The binder covers a surface of glutathione-specific gamma-glutamylcyclotransferase from Portuninae that is built from helices and neighbouring loops. The helices present hydrophobic side chains among charged and polar ones, while the loops contribute arginine, histidine and proline.

Target sequence: MWLFGYGSLTWKVDFPYKQRVVGYIKGYSRRFWQASVDHRGVPGRPGRVVTLVGSENPEAQVWGAAYEILPQHEAEVTKKLNIREQRFDTRLEMTMYDAEDQKLPHPVMVFVGTSQKELFLGDAPLETLAKQISECHGPSGPNYEYLFQLAKFMRMEVPEAKDEHLFQLEKAVKNILLNINVKFVSSS

The binder is a helical minibinder of 68 residues.

Starting sequence: SWFRNPDGKPSAEFMLHLRVFLRKYIAEPDVGFDKMSKEERKAYRQRLYESMTPEEQAVARERYDLNN

Co-folded model of the target and the binder:
């Protein structure tokens, strides 16, 4: 089977795979609109991670990485992903395109979103998103690590791709963190 | 609270993790890390690690040693 990641699966892979292909899916936007209460936040102080939302533009692209899981590993990998991605219980098969705009000959499985309405935080002002991401942490580490690792994936592997939401948010969080560091570094 | 002490200032633990993260993941674009060779990147990261305090080095080993 082929699995498409557009969040932490772009840099944090803890399962065996045969191939990794960088490319995109269409018809969605990537948004930091999903609560994280188990990885990048805790219950009562949720972090923000990405989810897919439908786009009015059928050509809208979401860049990520797809992983080929061999049949002998599918049960192990599926069990691990069901635990890791338990908050993303909506799953679809989609068409994927590679970095040369070639349609892959097979569908990819995508964790699209959640049926748990309380975990869908939705939009907020840029500075509200940025403050939440700069301050929250969970068992997987600070929420800002997730954001910056995703932005790093885009810069390193998809340098020509545009993702205004991602890079505006990264800039806002970077400014908040740099200001905190300047203001309080001498007090440590 | 991980982020703030009762007095409203950032906690020492938050500041420690922030210093390590900013050095490793924010400063790298500023020094042209993505344009370095593999060997140059390794040397840069080793020098950065060696410039850290023991507490900062512990955070770097725990969080970031596998993210090349």
């Amino acid at each position: 089977m082929w699995l498409f990641g557009y969040g932490s699966l772009t840099w944090k892979v803890d399962f065996p795979y045969k191939q990794r292909v960088v490319g995109y899916i269409k018809g969605y936007s990537r948004r930091f609109w999903q609560a994280s209460v188990d990885h990048r936040g805790v219950p009562g102080r949720p972090g923000r991670v990405v989810t897919l939302v439908g786009s009015e533009n059928p050509e809208a692209q979401v860049w990520g990485a797809a992983y080929e899981i061999l049949p002998q590993h599918e049960a192990e990998v599926t069990k691990k992903l069901n635990i890791r991605e338990q908050r993303f219980d909506t799953r679809l098969e989609m068409t994927m395109y590679d970095a040369e705009d070639q349609k892959l000959p097979h569908p990819v499985m995508v964790f699209v979103g959640t049926s748990q309405k309380e975990l869908f935080l939705g939009d907020a002002p840029l500075e509200t998103l940025a403050k939440q991401i700069s301050e929250c942490h969970g068992p997987s580490g600070p929420n800002y690590e997730y954001l910056f690792q995703l932005a790093k994936f885009m810069r390193m592997e998809v340098p020509e791709a545009k993702d205004e939401h991602l890079f505006q948010l990264e800039k806002a969080v970077k400014n908040i963190l740099l200001n905190i560091n300047v203001k309080f570094v001498s007090s440590s | 609270s991980w982020f703030r002490n009762p007095d409203g200032k950032p906690s020492a633990e938050f500041m420690l993790h922030l210093r390590v993260f900013l050095r490793k993941y924010i400063a790298e674009p500023d020094v042209g890390f993505d344009k370095m060779s593999k060997e140059e990147r390794k040397a840069y990261r080793q020098r950065l690690y060696e410039s850290m305090t023991p507490e900062e080095q512990a955070v770097a080993r725990e969080r970031y040693d596998l993210n090349n």

Nothing here was measured in an experiment: both the structures and the effects on binding are computed predictions. Each trial mutates the current lead, meaning the best binder so far, and is compared with it.

## Trial 1: Arg41Asn

Suppose Arg41Asn is introduced into the binder's second helix. What happens to binding?

Prediction: It probably weakens greatly. Arg41 has no steady target contact in the starting design, yet the variant cannot be placed reliably on the target. Asparagine is a poorer helix former than arginine, so the binder's fold may suffer, but the contacts do not explain the loss. Arg41 stays.

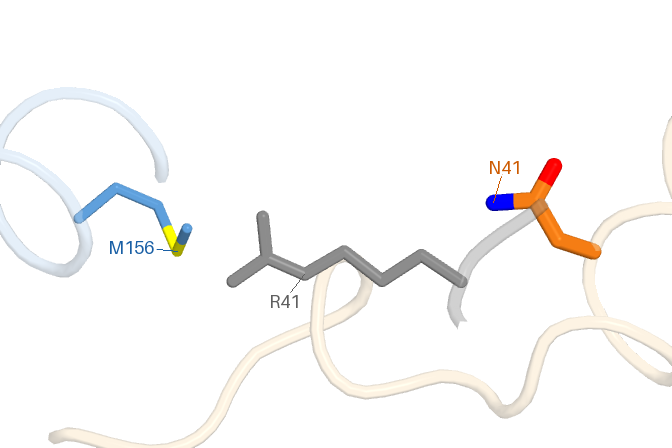
Arg41Asn laid onto the starting pose near target Met156, with the old side chain gray, the new one orange and the target's residues blue. Dashes in these pictures mark polar contacts in a single prediction; a bond that most other predictions lack is treated as absent in the text.

## Trial 2: Met15Trp and Leu22Tyr

Would Met15Trp and Leu22Tyr, both in the first helix, strengthen the binder's grip?

Prediction: No, the modelled grip is far weaker. Met15 rests against target Ile180 and Phe184, and Leu22 against target Leu178 and Asn181. With both replaced, no convincing bound arrangement emerges. The large rings may not fit between the facing helices, though neither can be blamed alone. Both mutations are dropped.

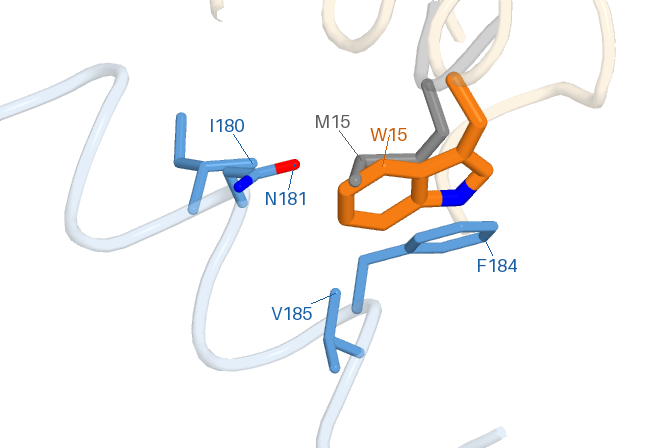
Met15Trp beside target Ile180, Asn181, Phe184 and Val185.

## Trial 3: Asp34His

Does Asp34His, in the loop after the first helix, improve complementarity with the target?

Prediction: No, computed binding is about the same. Aspartate lies against target Met156, whereas histidine only grazes it. Elsewhere, binder Tyr25 gains a hydrogen bond to target Gln149, so small effects may cancel. The current lead keeps Asp34.

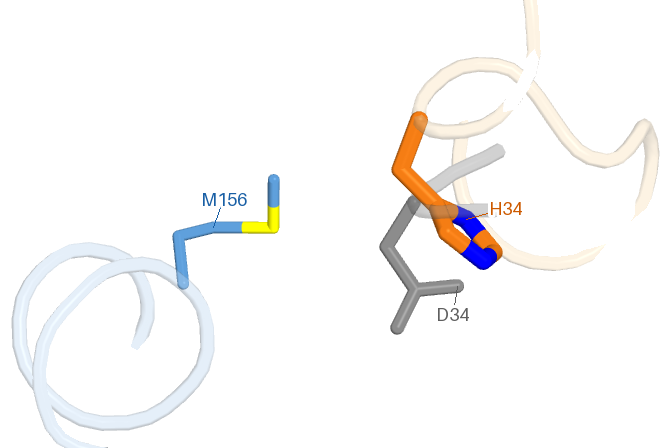
Asp34His beside target Met156.

## Trial 4: Phe3Tyr and Phe14Tyr

Is complex formation favoured or disfavoured by Phe3Tyr in the N-terminal loop together with Phe14Tyr in the first helix?

Prediction: Neither; it is expected to be largely unaffected. Each ring gains a hydroxyl. Binder residue 3 stays on target Glu135 but trades target Ile180 for His137. Binder residue 14 keeps target Ile180 and adds a hydrogen bond to the backbone of target Ser134. That bond may merely repay the cost of taking a hydroxyl out of water. Neither mutation is kept.

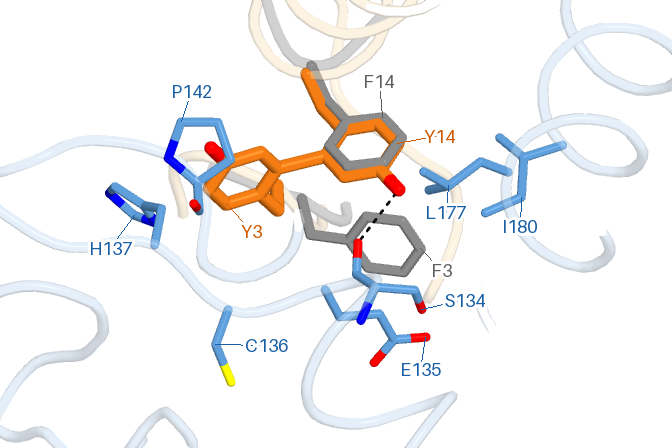
Phe3Tyr and Phe14Tyr with target Ser134, Glu135, His137 and Ile180.

## Trial 5: Ser1Gln and Tyr64Phe

Gain, loss or no change from Ser1Gln and Tyr64Phe, in loops at opposite ends of the binder chain?

Prediction: Essentially no change in modelled binding. Ser1 has no steady partner, and glutamine only brushes target Arg45. Either ring at binder position 64 makes marginal contact with target Glu145. Binder Ile26 picks up target Leu178 without evident benefit, and the starting design remains the current lead.

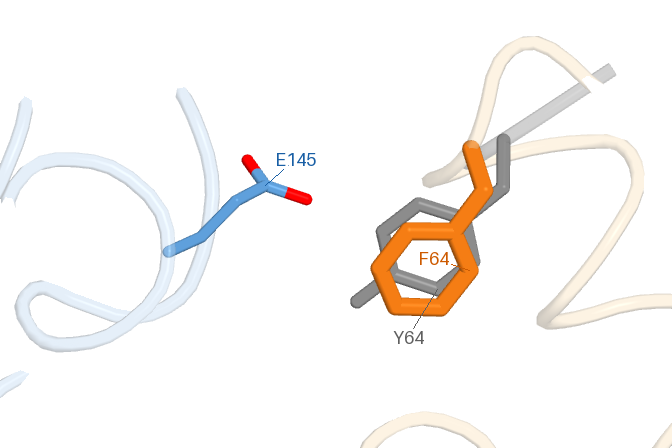
Tyr64Phe beside target Glu145.

## Trial 6: Leu22Phe and Glu28Ile

What is your best estimate: do Leu22Phe and Glu28Ile, both in the first helix, strengthen, weaken or preserve binding?

Prediction: They weaken it, by this estimate. Phenylalanine retains leucine's contacts with target Leu178 and Asn181 and also reaches Leu177, so touching more residues need not mean a better fit. Binder position 28 has no steady partner before or after. The ring may crowd the interface, or isoleucine may leave a greasy patch exposed. Both mutations are set aside.

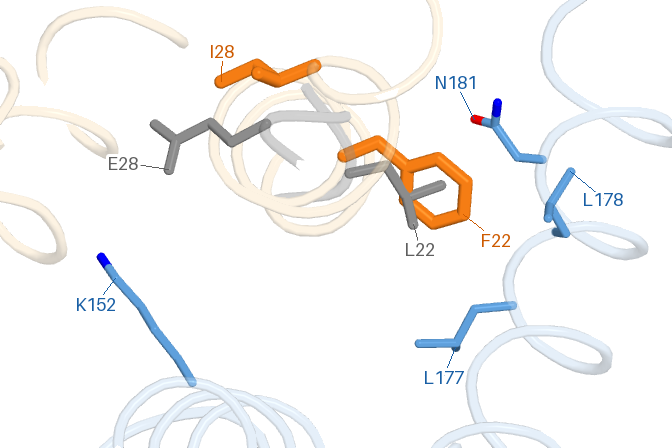
Leu22Phe and Glu28Ile with target Lys152, Leu177, Leu178 and Asn181.

## Trial 7: Pro10Ala and Arg41Tyr

Suppose the binder takes Pro10Ala in its N-terminal loop and Arg41Tyr in its second helix. How does binding respond?

Prediction: It likely becomes much weaker. Pro10 sits against target Phe184 and may stiffen the loop, while Arg41 lacks a steady partner. The variant has no dependable bound position. Since replacing Arg41 alone is also damaging in trial 1, this loss cannot be pinned on the proline. Both original residues stay.

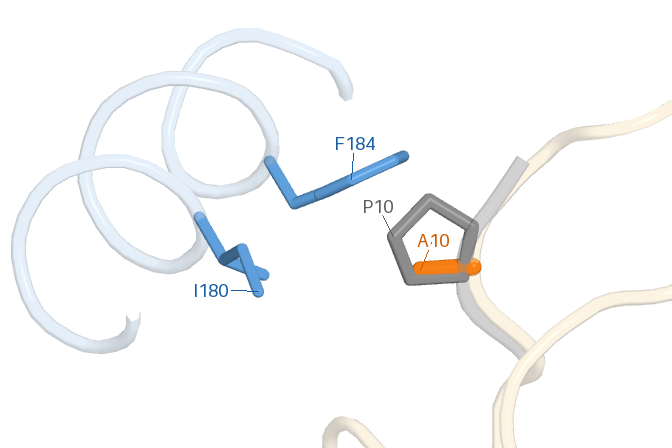
Pro10Ala near target Ile180 and Phe184.

## Trial 8: Asn5Gly and Leu22Ile

Would Asn5Gly in the N-terminal loop and Leu22Ile in the first helix tighten the binder's hold?

Prediction: Yes, computed binding strengthens. Isoleucine meets target Leu178 and Asn181 just as leucine does, and binder position 5 has no lasting contact in either form. The gains lie elsewhere: binder Lys9 settles on target Phe184, binder Tyr25 hydrogen-bonds to target Gln149, and binder Glu28 forms a salt bridge with target Lys152.

Glycine's flexibility or isoleucine's different branching may let the binder seat better. Both mutations pass into the current lead.

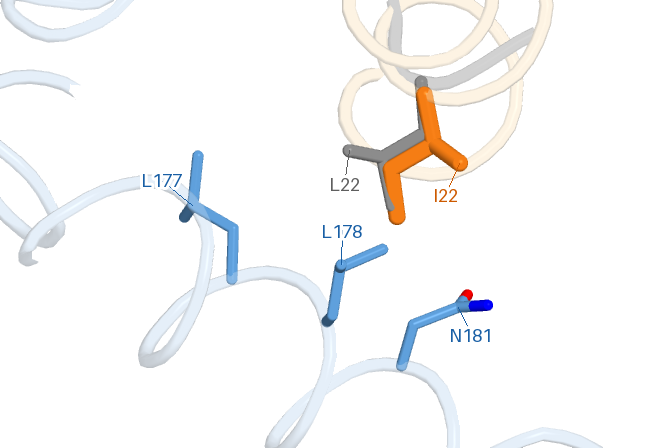
Leu22Ile against target Leu177, Leu178 and Asn181.

## Trial 9: Trp2Gln

Does Trp2Gln, in the N-terminal loop, improve the fit at the interface?

Prediction: No, modelled binding worsens. Tryptophan spreads across target Glu135, Cys136, His137 and Pro142, whereas glutamine scarcely reaches His137. Binder Phe14 also leaves target Ile180, and binder Tyr64 loses a hydrogen bond to target Glu145, although binder Phe33 gains target Met156. The broad indole ring appears to anchor the loop, and it is retained.

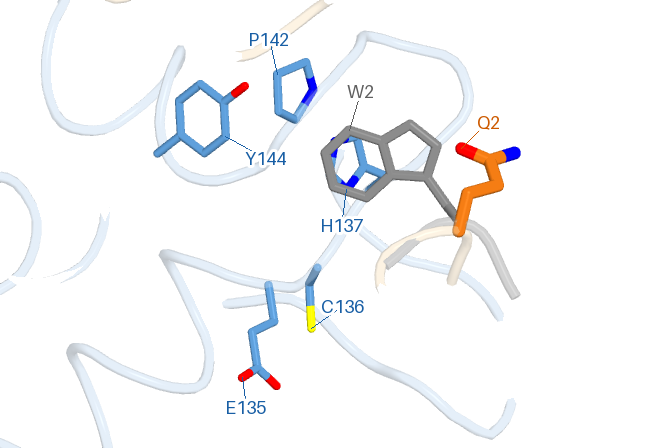
Trp2Gln with target Glu135, Cys136, His137, Pro142 and Tyr144.

## Trial 10: Ala12Glu

Does Ala12Glu, early in the first helix, favour or disfavour the complex?

Prediction: Neither; computed binding hardly moves. Neither alanine nor glutamate holds a steady contact with the target, so the added charge probably stays in water. The current lead keeps Ala12.

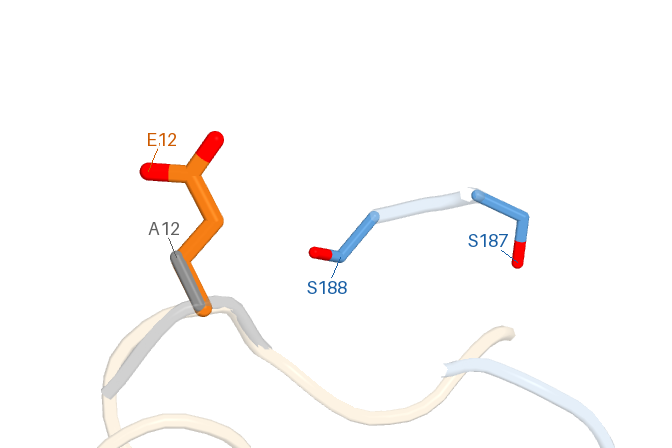
Ala12Glu with target Ser187 and Ser188.

## Trial 11: Tyr25Met

Gain, loss or no change from Tyr25Met in the first helix?

Prediction: A gain in expected binding. Tyrosine lies against target Gln149 and Lys152, hydrogen-bonding to the former. Methionine gives up that bond but keeps both neighbours and adds target Phe148, suggesting that a flexible nonpolar chain suits this spot.

Elsewhere, binder Phe21 trades target Glu145 for Leu177, and binder Arg19 gains a hydrogen bond to target Ser188. Binder Glu28 and Asp34 lose their contacts with target Lys152 and Met156, respectively. Met25 joins the current lead.

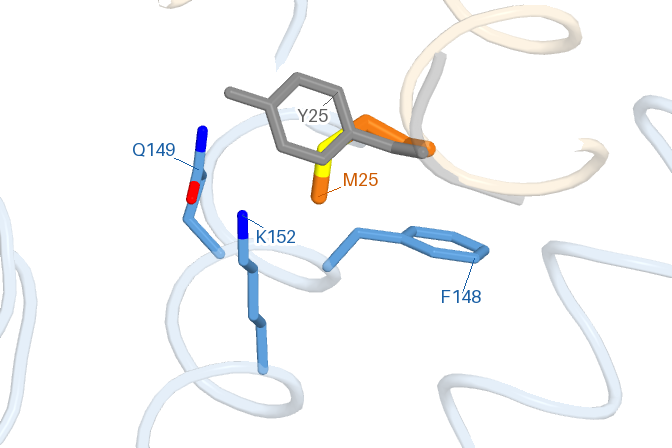
Tyr25Met beside target Phe148, Gln149 and Lys152.

## Trial 12: His17Tyr and Met25Val

By your best estimate, do His17Tyr and Met25Val in the first helix strengthen, weaken or preserve binding?

Prediction: They roughly preserve it, as computed. His17 only skims target Tyr144, while tyrosine rests on target Pro142. The shorter valine keeps target Phe148 but loses Gln149 and Lys152. Binder Phe21 regains target Glu145, and binder Ile26 leaves target Leu178. Gains may offset losses, or reaching target Phe148 may be what matters most for residue 25. His17 and Met25 stay.

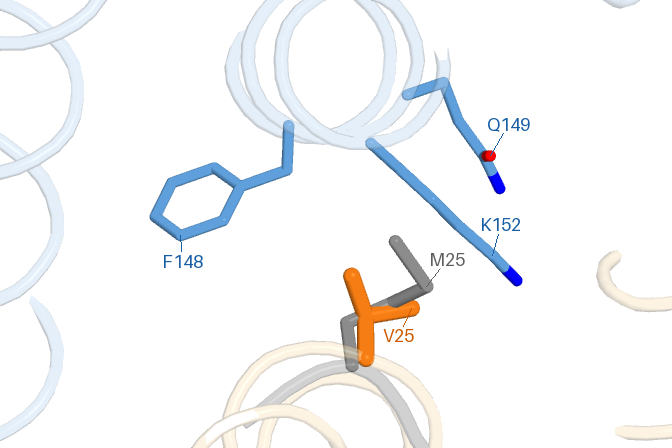
Met25Val beside target Phe148, Gln149 and Lys152.

## Trial 13: Arg63Leu

Suppose Arg63Leu is made in the binder's third helix. What becomes of binding?

Prediction: It probably weakens sharply. Arginine forms a salt bridge with target Glu145 and a hydrogen bond to the backbone of target Ser140, despite the like charge of target Arg40 nearby. Leucine removes that repulsion but makes neither bond, merely leaning on target Pro142.

Binder Arg19, Met25 and Ile26 also lose contact with target Ser188, Gln149 and Phe148, respectively. Arginine's polar bonds seem to far outweigh its awkward neighbour, and Arg63 remains.

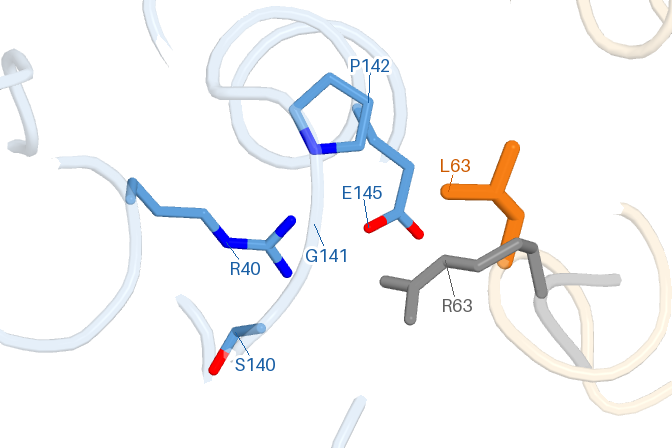
Arg63Leu among target Arg40, Ser140, Gly141, Pro142 and Glu145.

## Trial 14: Arg4Asp and Lys24Phe

Would Arg4Asp in the N-terminal loop and Lys24Phe in the first helix strengthen the grip on the target?

Prediction: Yes, the modelled grip is stronger. Arg4 sits near target Lys131, positive against positive, whereas aspartate forms a salt bridge with target Arg45. Binder position 24 has no steady partner either way. Binder Phe21 and Ile26 add packing against target Glu145 and Leu177, respectively, and binder Glu28 again pairs with target Lys152, while binder Arg19 loses target Ser188.

The charge reversal is a plausible explanation, but it is not tested alone. Both mutations are carried forward.

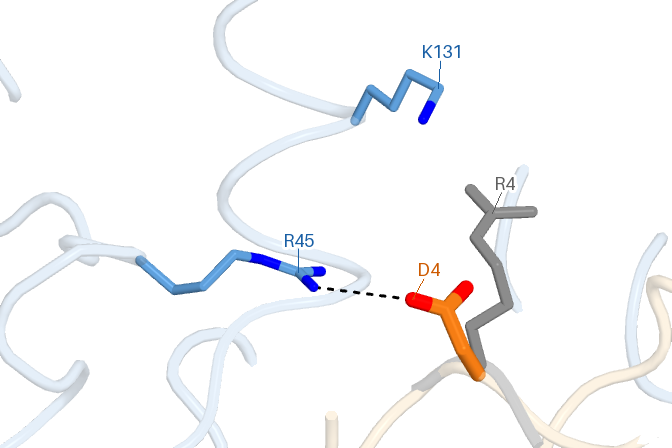
Arg4Asp with target Arg45 and Lys131.

## Trial 15: Phe3Glu

Does Phe3Glu make the N-terminal loop more complementary to the target?

Prediction: No, expected binding worsens. Phenylalanine lies against target Glu135, while glutamate only grazes that residue and target His137. Binder Ser1 and Asp4 lose their bonds to target Arg45, and binder Trp2 loses target Tyr144. Putting one acid beside another may unsettle the whole loop. Phe3 is kept.

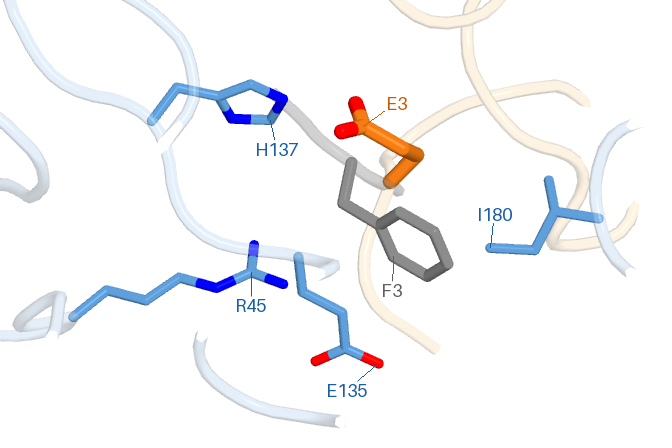
Phe3Glu with target Arg45, Glu135, His137 and Ile180.

## Trial 16: Trp2Lys and Met15Ile

Is complex formation favoured or disfavoured by Trp2Lys in the N-terminal loop with Met15Ile in the first helix?

Prediction: Disfavoured, as modelled. Lysine holds none of tryptophan's contacts with target Glu135, Cys136, His137, Pro142 and Tyr144. Isoleucine keeps target Phe184 but loses target Ile180, which binder Phe14 also leaves. Binder Ser1 shifts from target Arg45 to His137, and binder Phe3 from target Glu135 to His137 and Pro142. The result echoes the loss of tryptophan in trial 9, though Met15Ile may contribute. Neither is adopted.

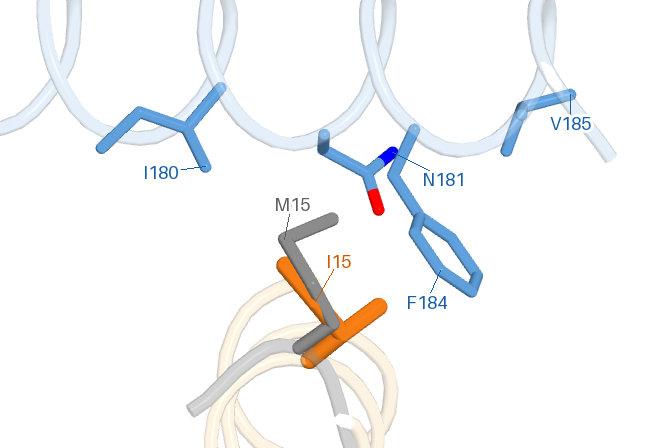
Met15Ile beside target Ile180, Asn181, Phe184 and Val185.

## The resulting binder

The best design overall comes from trial 14 and carries Arg4Asp, Asn5Gly, Leu22Ile, Lys24Phe and Tyr25Met. Its predicted binding is far better than the starting design's, and its interface is modelled with confidence.

Final sequence: SWFDGPDGKPSAEFMLHLRVFIRFMIAEPDVGFDKMSKEERKAYRQRLYESMTPEEQAVARERYDLNN

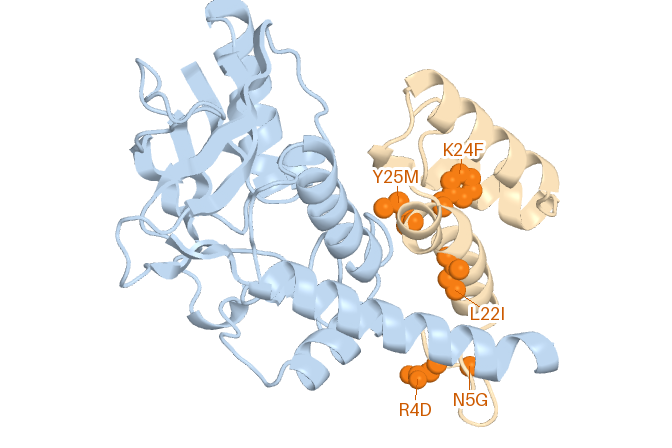
The final complex, with the target pale blue, the binder pale orange and side chains that differ from the start as orange spheres.

## What this target wants

The predictions favour a hydrophobic face on the binder's first helix. Binder Phe14, Met15, Leu18, Phe21, Ile22, Met25 and Ile26 cover the target's helices around Phe148, Leu177, Leu178, Ile180 and Phe184. Moderate aliphatic side chains appear to suit binder positions 22 and 25, although only the gain from Met25 is isolated.

Around that core, they favour a broad aromatic ring at binder position 2 over target His137 and Pro142, another aromatic at position 3, and arginine at position 63 to engage target Ser140 and Glu145. An acid at binder position 4, facing target Arg45, is supported as part of a pair of mutations.

They argue against polar replacements for binder Trp2 or an acid for Phe3, against leucine at position 63 and, on evidence from paired mutations, against bulky rings at positions 15 and 22. They also favour keeping binder Arg41, which rests on target Met156 in the final complex and seems to matter even when it shows no steady contact.